Scientist: The surface our binder covers on NsrR, a bacterial transcriptional repressor, is mostly helical, with hydrophobic side chains interspersed with charged ones. The binder is a 67-residue miniprotein with two helices.

The target sequence is: MISKTAEYALRAVTCLATDTERPASADVLAEKTKVPRRYLTRVLQDLAGQGLVTSRSGPGGGYVLASAPEKVTILDVINAVSPLERINSCPLGLQSHTSLCPLHAELDKAFAATEAAFAGVTIRELLDSTNPIVPLREVAR

The starting binder is: NNKPGDSPILIYLKRIVIPIYNKLHRRLLAVRERMLKENPSPEGRAEVEAVVADALRQLQKLIDLVQ

Computed backbone of the complex, before any changes:
Amino acid sequence: MISKTAEYALRAVTCLATDTERPASADVLAEKTKVPRRYLTRVLQDLAGQGLVTSRSGPGGGYVLASAPEKVTILDVINAVSPLERINSCPLGLQSHTSLCPLHAELDKAFAATEAAFAGVTIRELLDSTNPIVPLREVAR
Amino acid sequence: NNKPGDSPILIYLKRIVIPIYNKLHRRLLAVRERMLKENPSPEGRAEVEAVVADALRQLQKLIDLVQ
């Protein structure tokens, strides 16, 4: 089972990045992203709370990105809705481990590697990719 | 691996997360076996299993991003 919140947030932000000047209503976003409306409302609230989107009222209103897609990373979006946390000590508090134990040090390295990968991709880069995951596929074409 | 109906976003997340998860999972199992050999008493084995179980729970949080 995936974390639906993180994926849903990235779908919404990427959709908004296609036209940064024209607000999109929640209904338009739901239709374009196929995110269930209930989850989309929650995602938009979290994104707005972290300053990644703003809402505009009135006719033609909706949501827009608050920052240029070149300045927002995948990590920024994930942290707004489902933060990854670093492991700073053994969660069990075992007395034989007075510092971060080797197993939890490897976990922290894996979380840090994941964060670094997500921080290295902007929403602009994600949007511009025909397959946002695979630069190698782009080369093979 | 990707499944039918996976979005481009999910495909991207899986390509980052799954290799990291698989590598660490293999390392945790190898470390578990070594720690069990080094801690053969019933109390030592119980401590090793508790630490490994917690590490696996934390690792699960990483894969939950894409599962």

Colleague: Every structure here is predicted, and every verdict on binding is computed from those structures, not measured. Each candidate is compared with the parent sequence, meaning the best design so far.

Scientist: What does Y12I do in the binder's first helix?

Colleague: Predicted affinity is about the same. Tyrosine rests against target I74 and V121, whereas isoleucine meets target L126 and S129. One patch of packing seems to substitute for another, and the parent sequence stays.

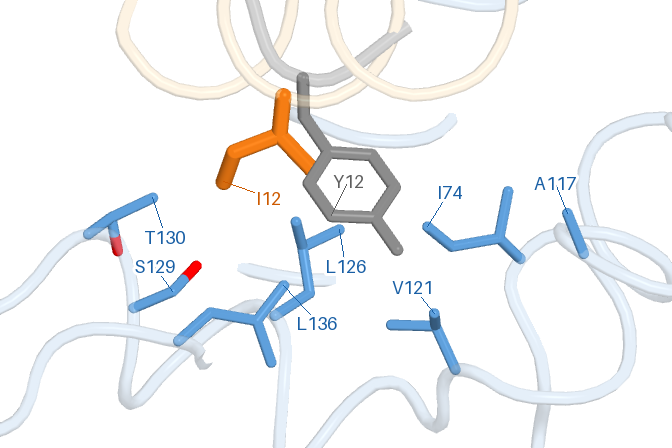
Y12I is shown with the old side chain gray, the new one orange, and target residues including I74, V121, L126 and S129 blue. Each close-up shows one of several predicted models, with close polar atoms joined by dashes; only those that persist from model to model count as bonds in the text.

Scientist: And Y12F, which keeps the ring?

Colleague: The calculation has no real preference. Phenylalanine retains target I74 and V121 and adds L126, suggesting that the tyrosine hydroxyl is dispensable. Y12 is kept.

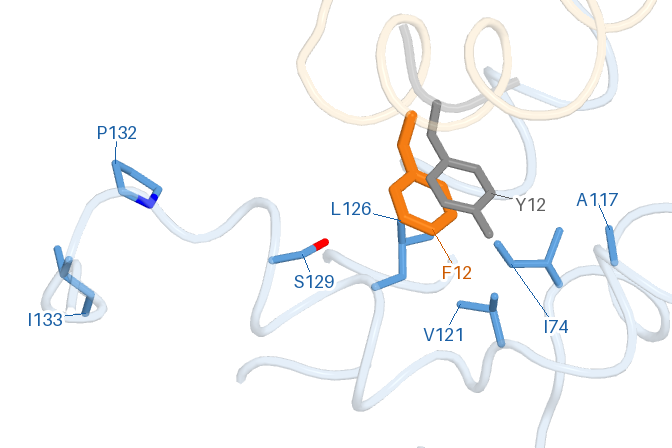
Y12F is shown with target I74, V121 and L126.

Scientist: How does L10M fare, earlier in that helix?

Colleague: It leaves predicted affinity essentially level. Either side chain lies against target E7. Contacts appear elsewhere, including a backbone hydrogen bond between binder Q67 and target S3, without evident benefit.

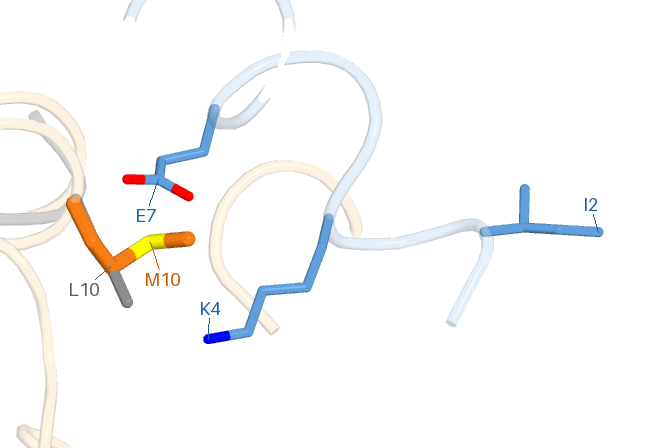
L10M is shown with target I2, K4 and E7.

Scientist: What about V51H in the second helix, with Q67Y at the binder's end?

Colleague: Predicted affinity increases, and this candidate becomes the parent sequence. Valine touches target L103, while the larger, more polar histidine reaches L92 in a target loop. Q67 only grazes target S3, and Y67 has no consistent partner. Binder L62 and L65 also gain target M1 and I2, respectively. The histidine may fit the loop better, but neither change can be credited alone.

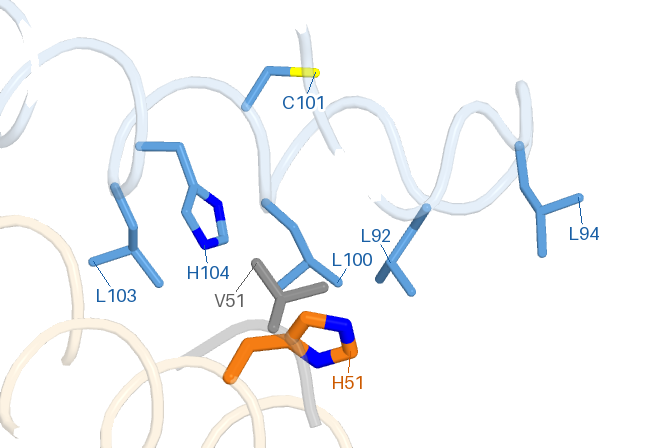
V51H is shown with target L92, L94 and L103.

Scientist: What happens with V52A next door?

Colleague: Predicted affinity barely moves. Alanine still reaches target L103, and binder A55 and L59 pick up target L103 and L107, perhaps compensating for the smaller side chain. V52 stays.

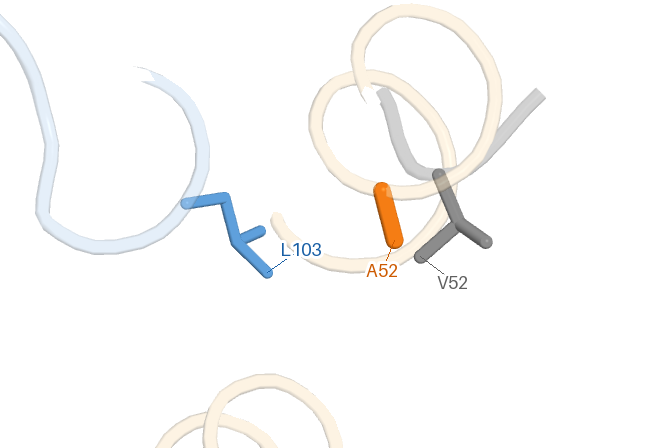
V52A is shown with target L103.

Scientist: Suppose we combine L13M in the first helix with L65F in the tail?

Colleague: The pair is neither favored nor disfavored. Methionine keeps target L10 but trades F118 for E7, while phenylalanine keeps target I2 and S3 and loses E7. Both positions remain hydrophobic, which may explain the tolerance.

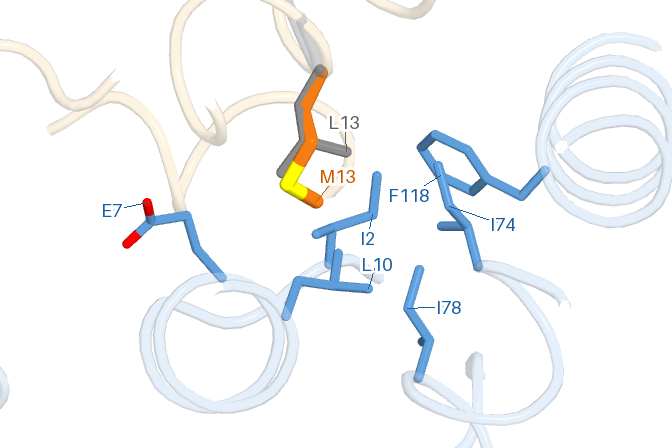
L13M is shown with target E7, L10 and F118.

Scientist: How about I9H with Q58V, one in each helix?

Colleague: Predicted affinity is lower. Like isoleucine, histidine contacts target L10, R11 and T14, and it adds a hydrogen bond to T14, but it loses L126. Valine keeps glutamine's contact with target L107 and adds I87 and F111. A polar ring among leucines may cost more than its hydrogen bond returns, though either change could be responsible.

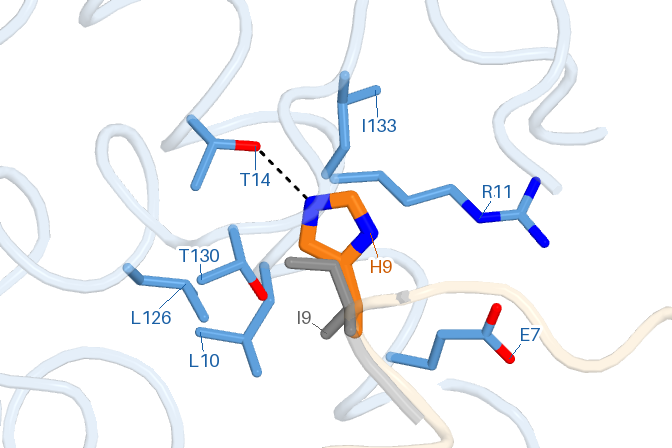
I9H is shown with target L10, R11, T14 and L126.

Scientist: What does the calculation make of L28I in the first helix?

Colleague: It is disfavored. Both isomers touch target L103, but binder I9, Y12 and L62 lose target T14, S129 and M1, respectively. Isoleucine branches closer to the backbone, which might shift how the helix sits.

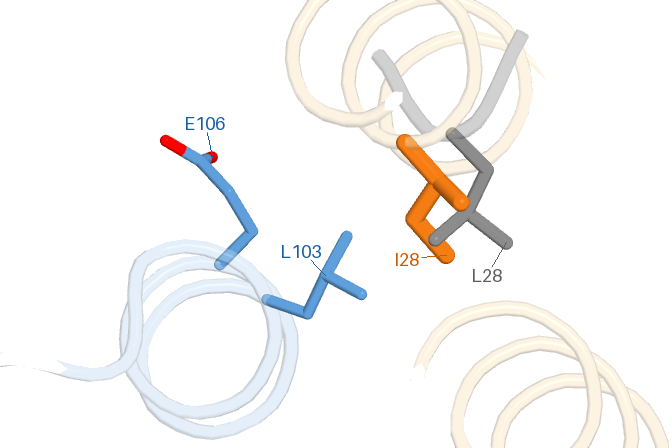
L28I is shown with target L103 and E106.

Scientist: And Y12F together with L28I?

Colleague: Predicted affinity decreases here too. F12 holds target I74, V121 and L126 but loses S129. I28 still meets target L103, although binder V52 no longer does. Given how each change behaves alone, L28I is the likelier cause.

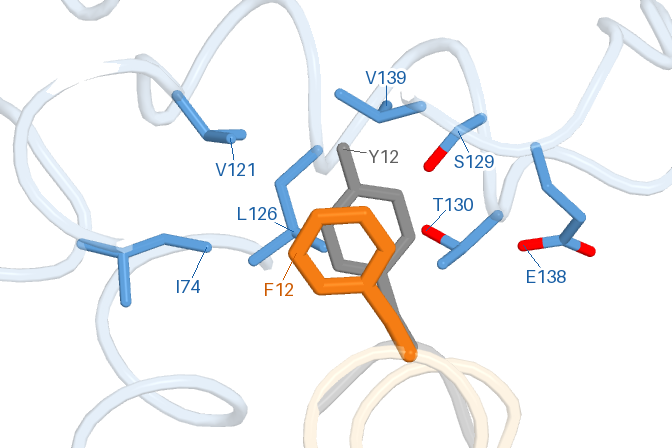
Y12F is shown with target I74, V121, L126 and S129.

Scientist: What comes of S7N, in the binder's opening loop?

Colleague: There is little difference in predicted affinity. Serine's hydrogen bond to target E7 gives way to asparagine lying against target R11, so that bond appears replaceable. S7 remains.

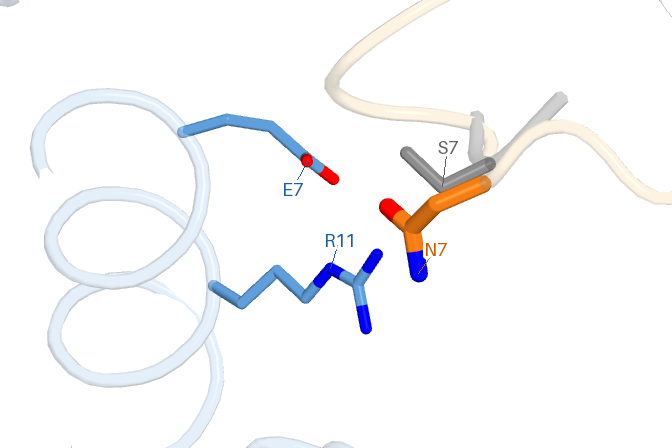
S7N is shown with target E7 and R11.

Scientist: What about Y12P and E38P, both in the first helix?

Colleague: Predicted affinity is far lower. In the parent sequence, Y12 nestles among target I74, V121, L126 and S129, while E38 has no lasting target contact. The candidate cannot be placed reliably on the target, so its contacts are unknown. Proline lacks the backbone amide hydrogen that helices rely on, and either change could distort this helix.

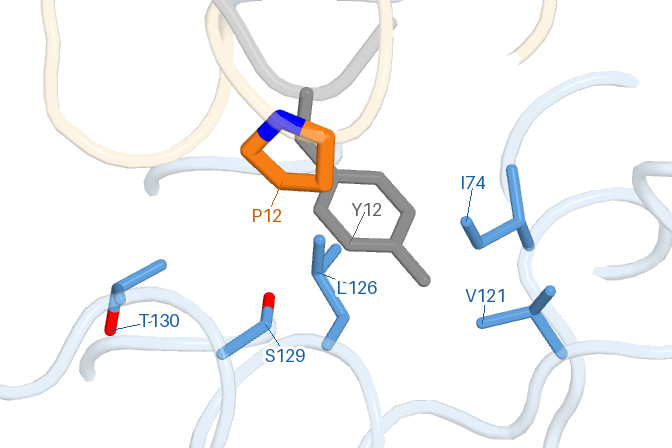
Y12P is shown with target I74, V121, L126 and S129.

Scientist: How do H51I and V52I do in the second helix?

Colleague: They are disfavored by the calculation. I51 keeps target L92 and adds L94 and L103, and I52 stays on L103. However, binder I9, M35 and Q58 lose target L126, L103 and L107, respectively. Extra local packing may come at the expense of the wider fit.

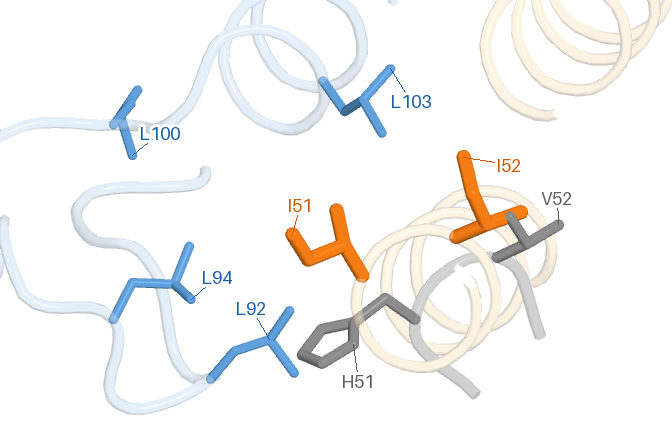
H51I and V52I are shown with target L92, L94, L100 and L103.

Scientist: And L65M in the tail?

Colleague: Predicted affinity holds steady. Leucine lies against target I2, S3 and E7, whereas methionine meets target L84 and F118. The tail seems to have alternative resting places of similar value.

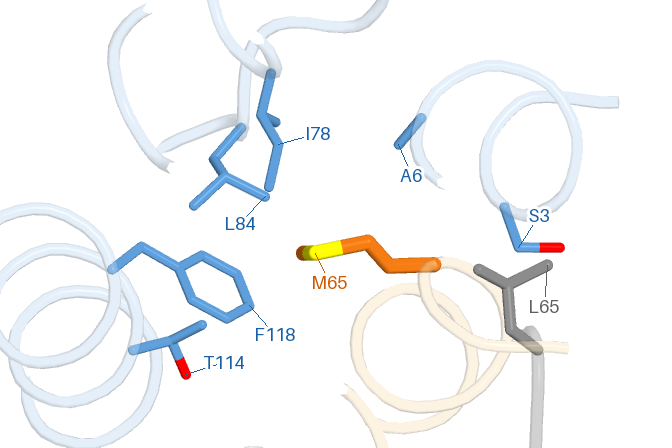
L65M is shown with target S3, L84 and F118, with the old binder overlaid on the new pose.

Scientist: What if Y12F is paired with M35E, farther along the first helix?

Colleague: That lowers predicted affinity. F12 again loses target S129. Methionine touches target L103, but glutamate finds no stable partner, and binder V52 also leaves L103. Since Y12F alone is neutral in the starting design, the likelier problem is a charge replacing hydrophobic cover for that leucine.

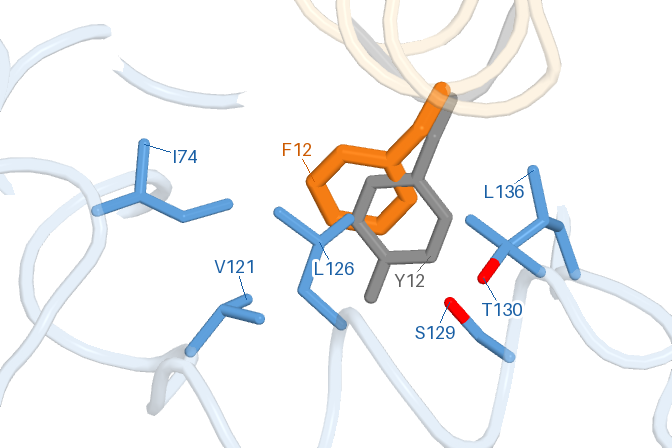
Y12F is shown with target I74, V121, L126 and S129.

Scientist: What does L24F do in the middle of the first helix?

Colleague: Predicted affinity is much higher, and this becomes the parent sequence. Leucine contacts target E106, L107 and A110, while phenylalanine lies against K109 and A110. Alanine's small side chain plausibly leaves room for a broad ring, with lysine's hydrocarbon stem alongside. In the second helix, binder A55 gains target L103 and L107, and binder L59 gains L107, so better seating of both helices may contribute. Some contacts go, including a hydrogen bond from binder D54 to target H104.

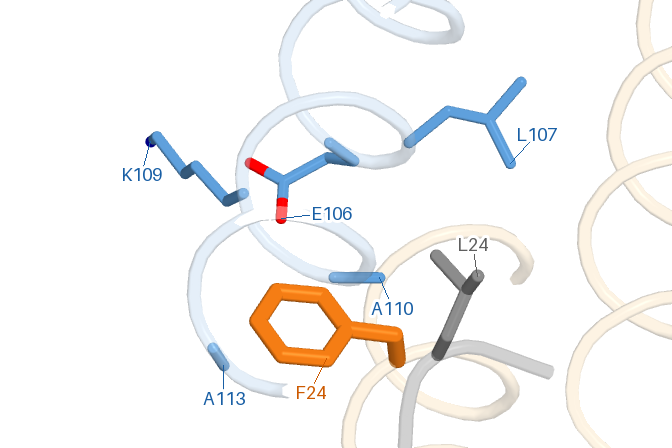
L24F is shown with target E106, L107, K109 and A110.

Scientist: How does A55G fare in the second helix?

Colleague: The calculation rates it about equal. Alanine sits against target L103 and L107, while glycine only brushes L107. Binder I9 gains target E7 and L126, possibly offsetting the loss. A55 stays.

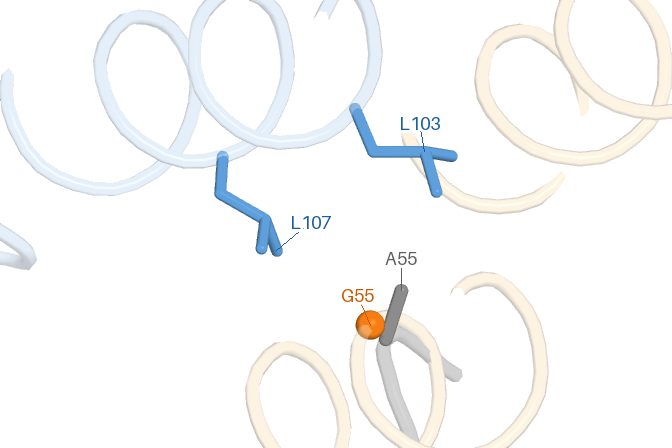
A55G is shown with target L103 and L107.

Scientist: And D54L beside it?

Colleague: Predicted affinity is essentially unchanged. Aspartate skims target P91 and H104, and leucine settles against target L92. That hydrophobic contact brings no clear advantage, so D54 is retained.

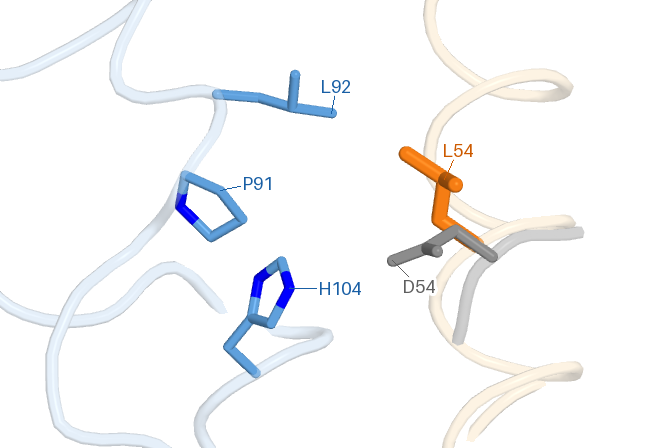
D54L is shown with target P91, L92 and H104.

Scientist: What about R34V in the first helix with H51L in the second?

Colleague: Neither sequence is clearly favored. Arginine hardly reaches target P102, and valine makes no persistent contact. Leucine keeps histidine's partner, target L92, and swaps L94 for L100. The parent sequence stands, but histidine does not appear essential here.

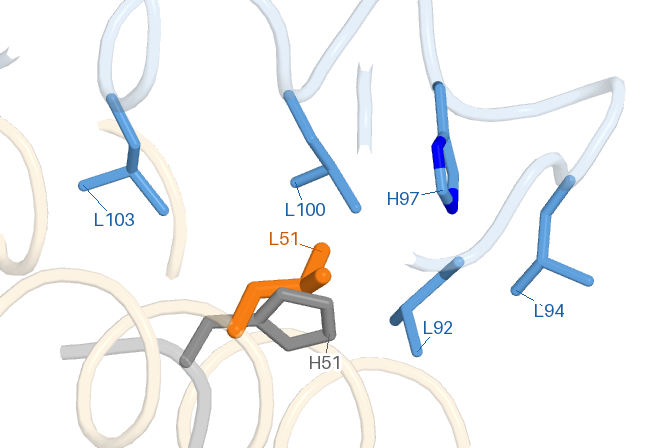
H51L is shown with target L92, L94 and L100.

Scientist: What happens when F24L is combined with D54L?

Colleague: Predicted affinity decreases sharply. L24 returns to target E106, L107 and A110, giving up K109, and binder L59 loses target L107. L54 has no regular partner, where aspartate had only glancing ones. Because D54L alone is neutral, losing the ring is the probable cause.

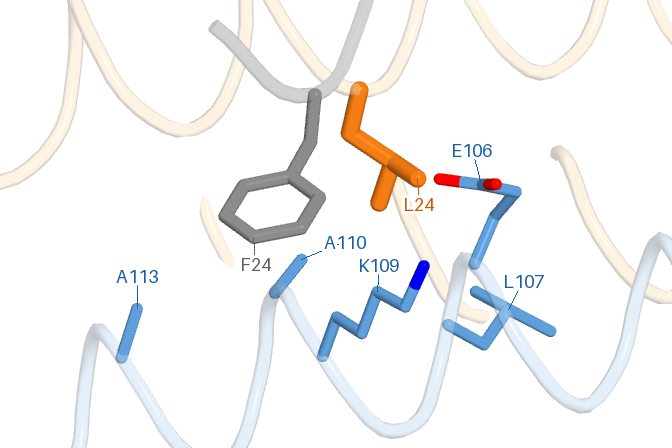
F24L is shown with target E106, L107, K109 and A110.

Scientist: Which candidate ranks best overall?

Colleague: The one carrying L24F, V51H and Q67Y, whose predicted affinity is far higher than the start's and whose interface is confidently modelled.

Its sequence is: NNKPGDSPILIYLKRIVIPIYNKFHRRLLAVRERMLKENPSPEGRAEVEAHVADALRQLQKLIDLVY

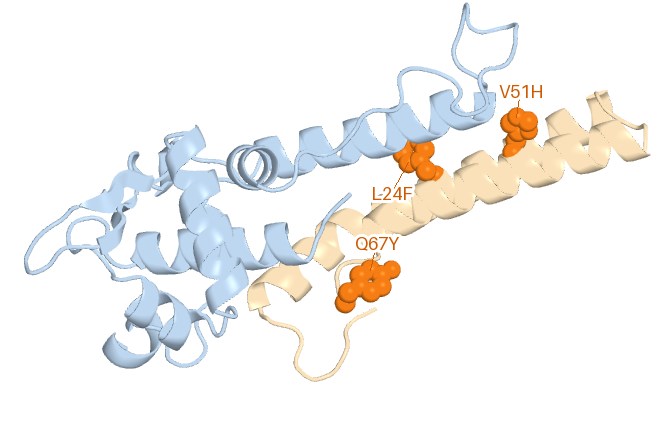
The whole final complex is shown with the target pale blue, the binder pale orange, and the side chains changed by L24F, V51H and Q67Y as orange spheres.

Scientist: So what does this target want from a binder?

Colleague: The predictions favor a long hydrophobic face across both helices. The clearest preference is for phenylalanine over leucine at binder position 24, against target K109 and A110. Binder I9, L13, I16, V17 and I20 cover the patch around target L10, T114 and F118, while binder L28, V31, M35 and V52 surround target L103. Binder R27 adds a salt bridge to target E106, though no candidate tests it.

There is latitude elsewhere in the binder. Position 12 accepts tyrosine, phenylalanine or isoleucine, and positions 7, 10, 54, 55 and 65 tolerate the single changes tried. At 51, candidates with histidine or leucine against target L92 do well, although neither change is isolated.

The predictions argue against isoleucine at 28 and, less certainly because those changes come in pairs, against histidine at 9, glutamate at 35, adjacent isoleucines at 51 and 52, and prolines within the first helix.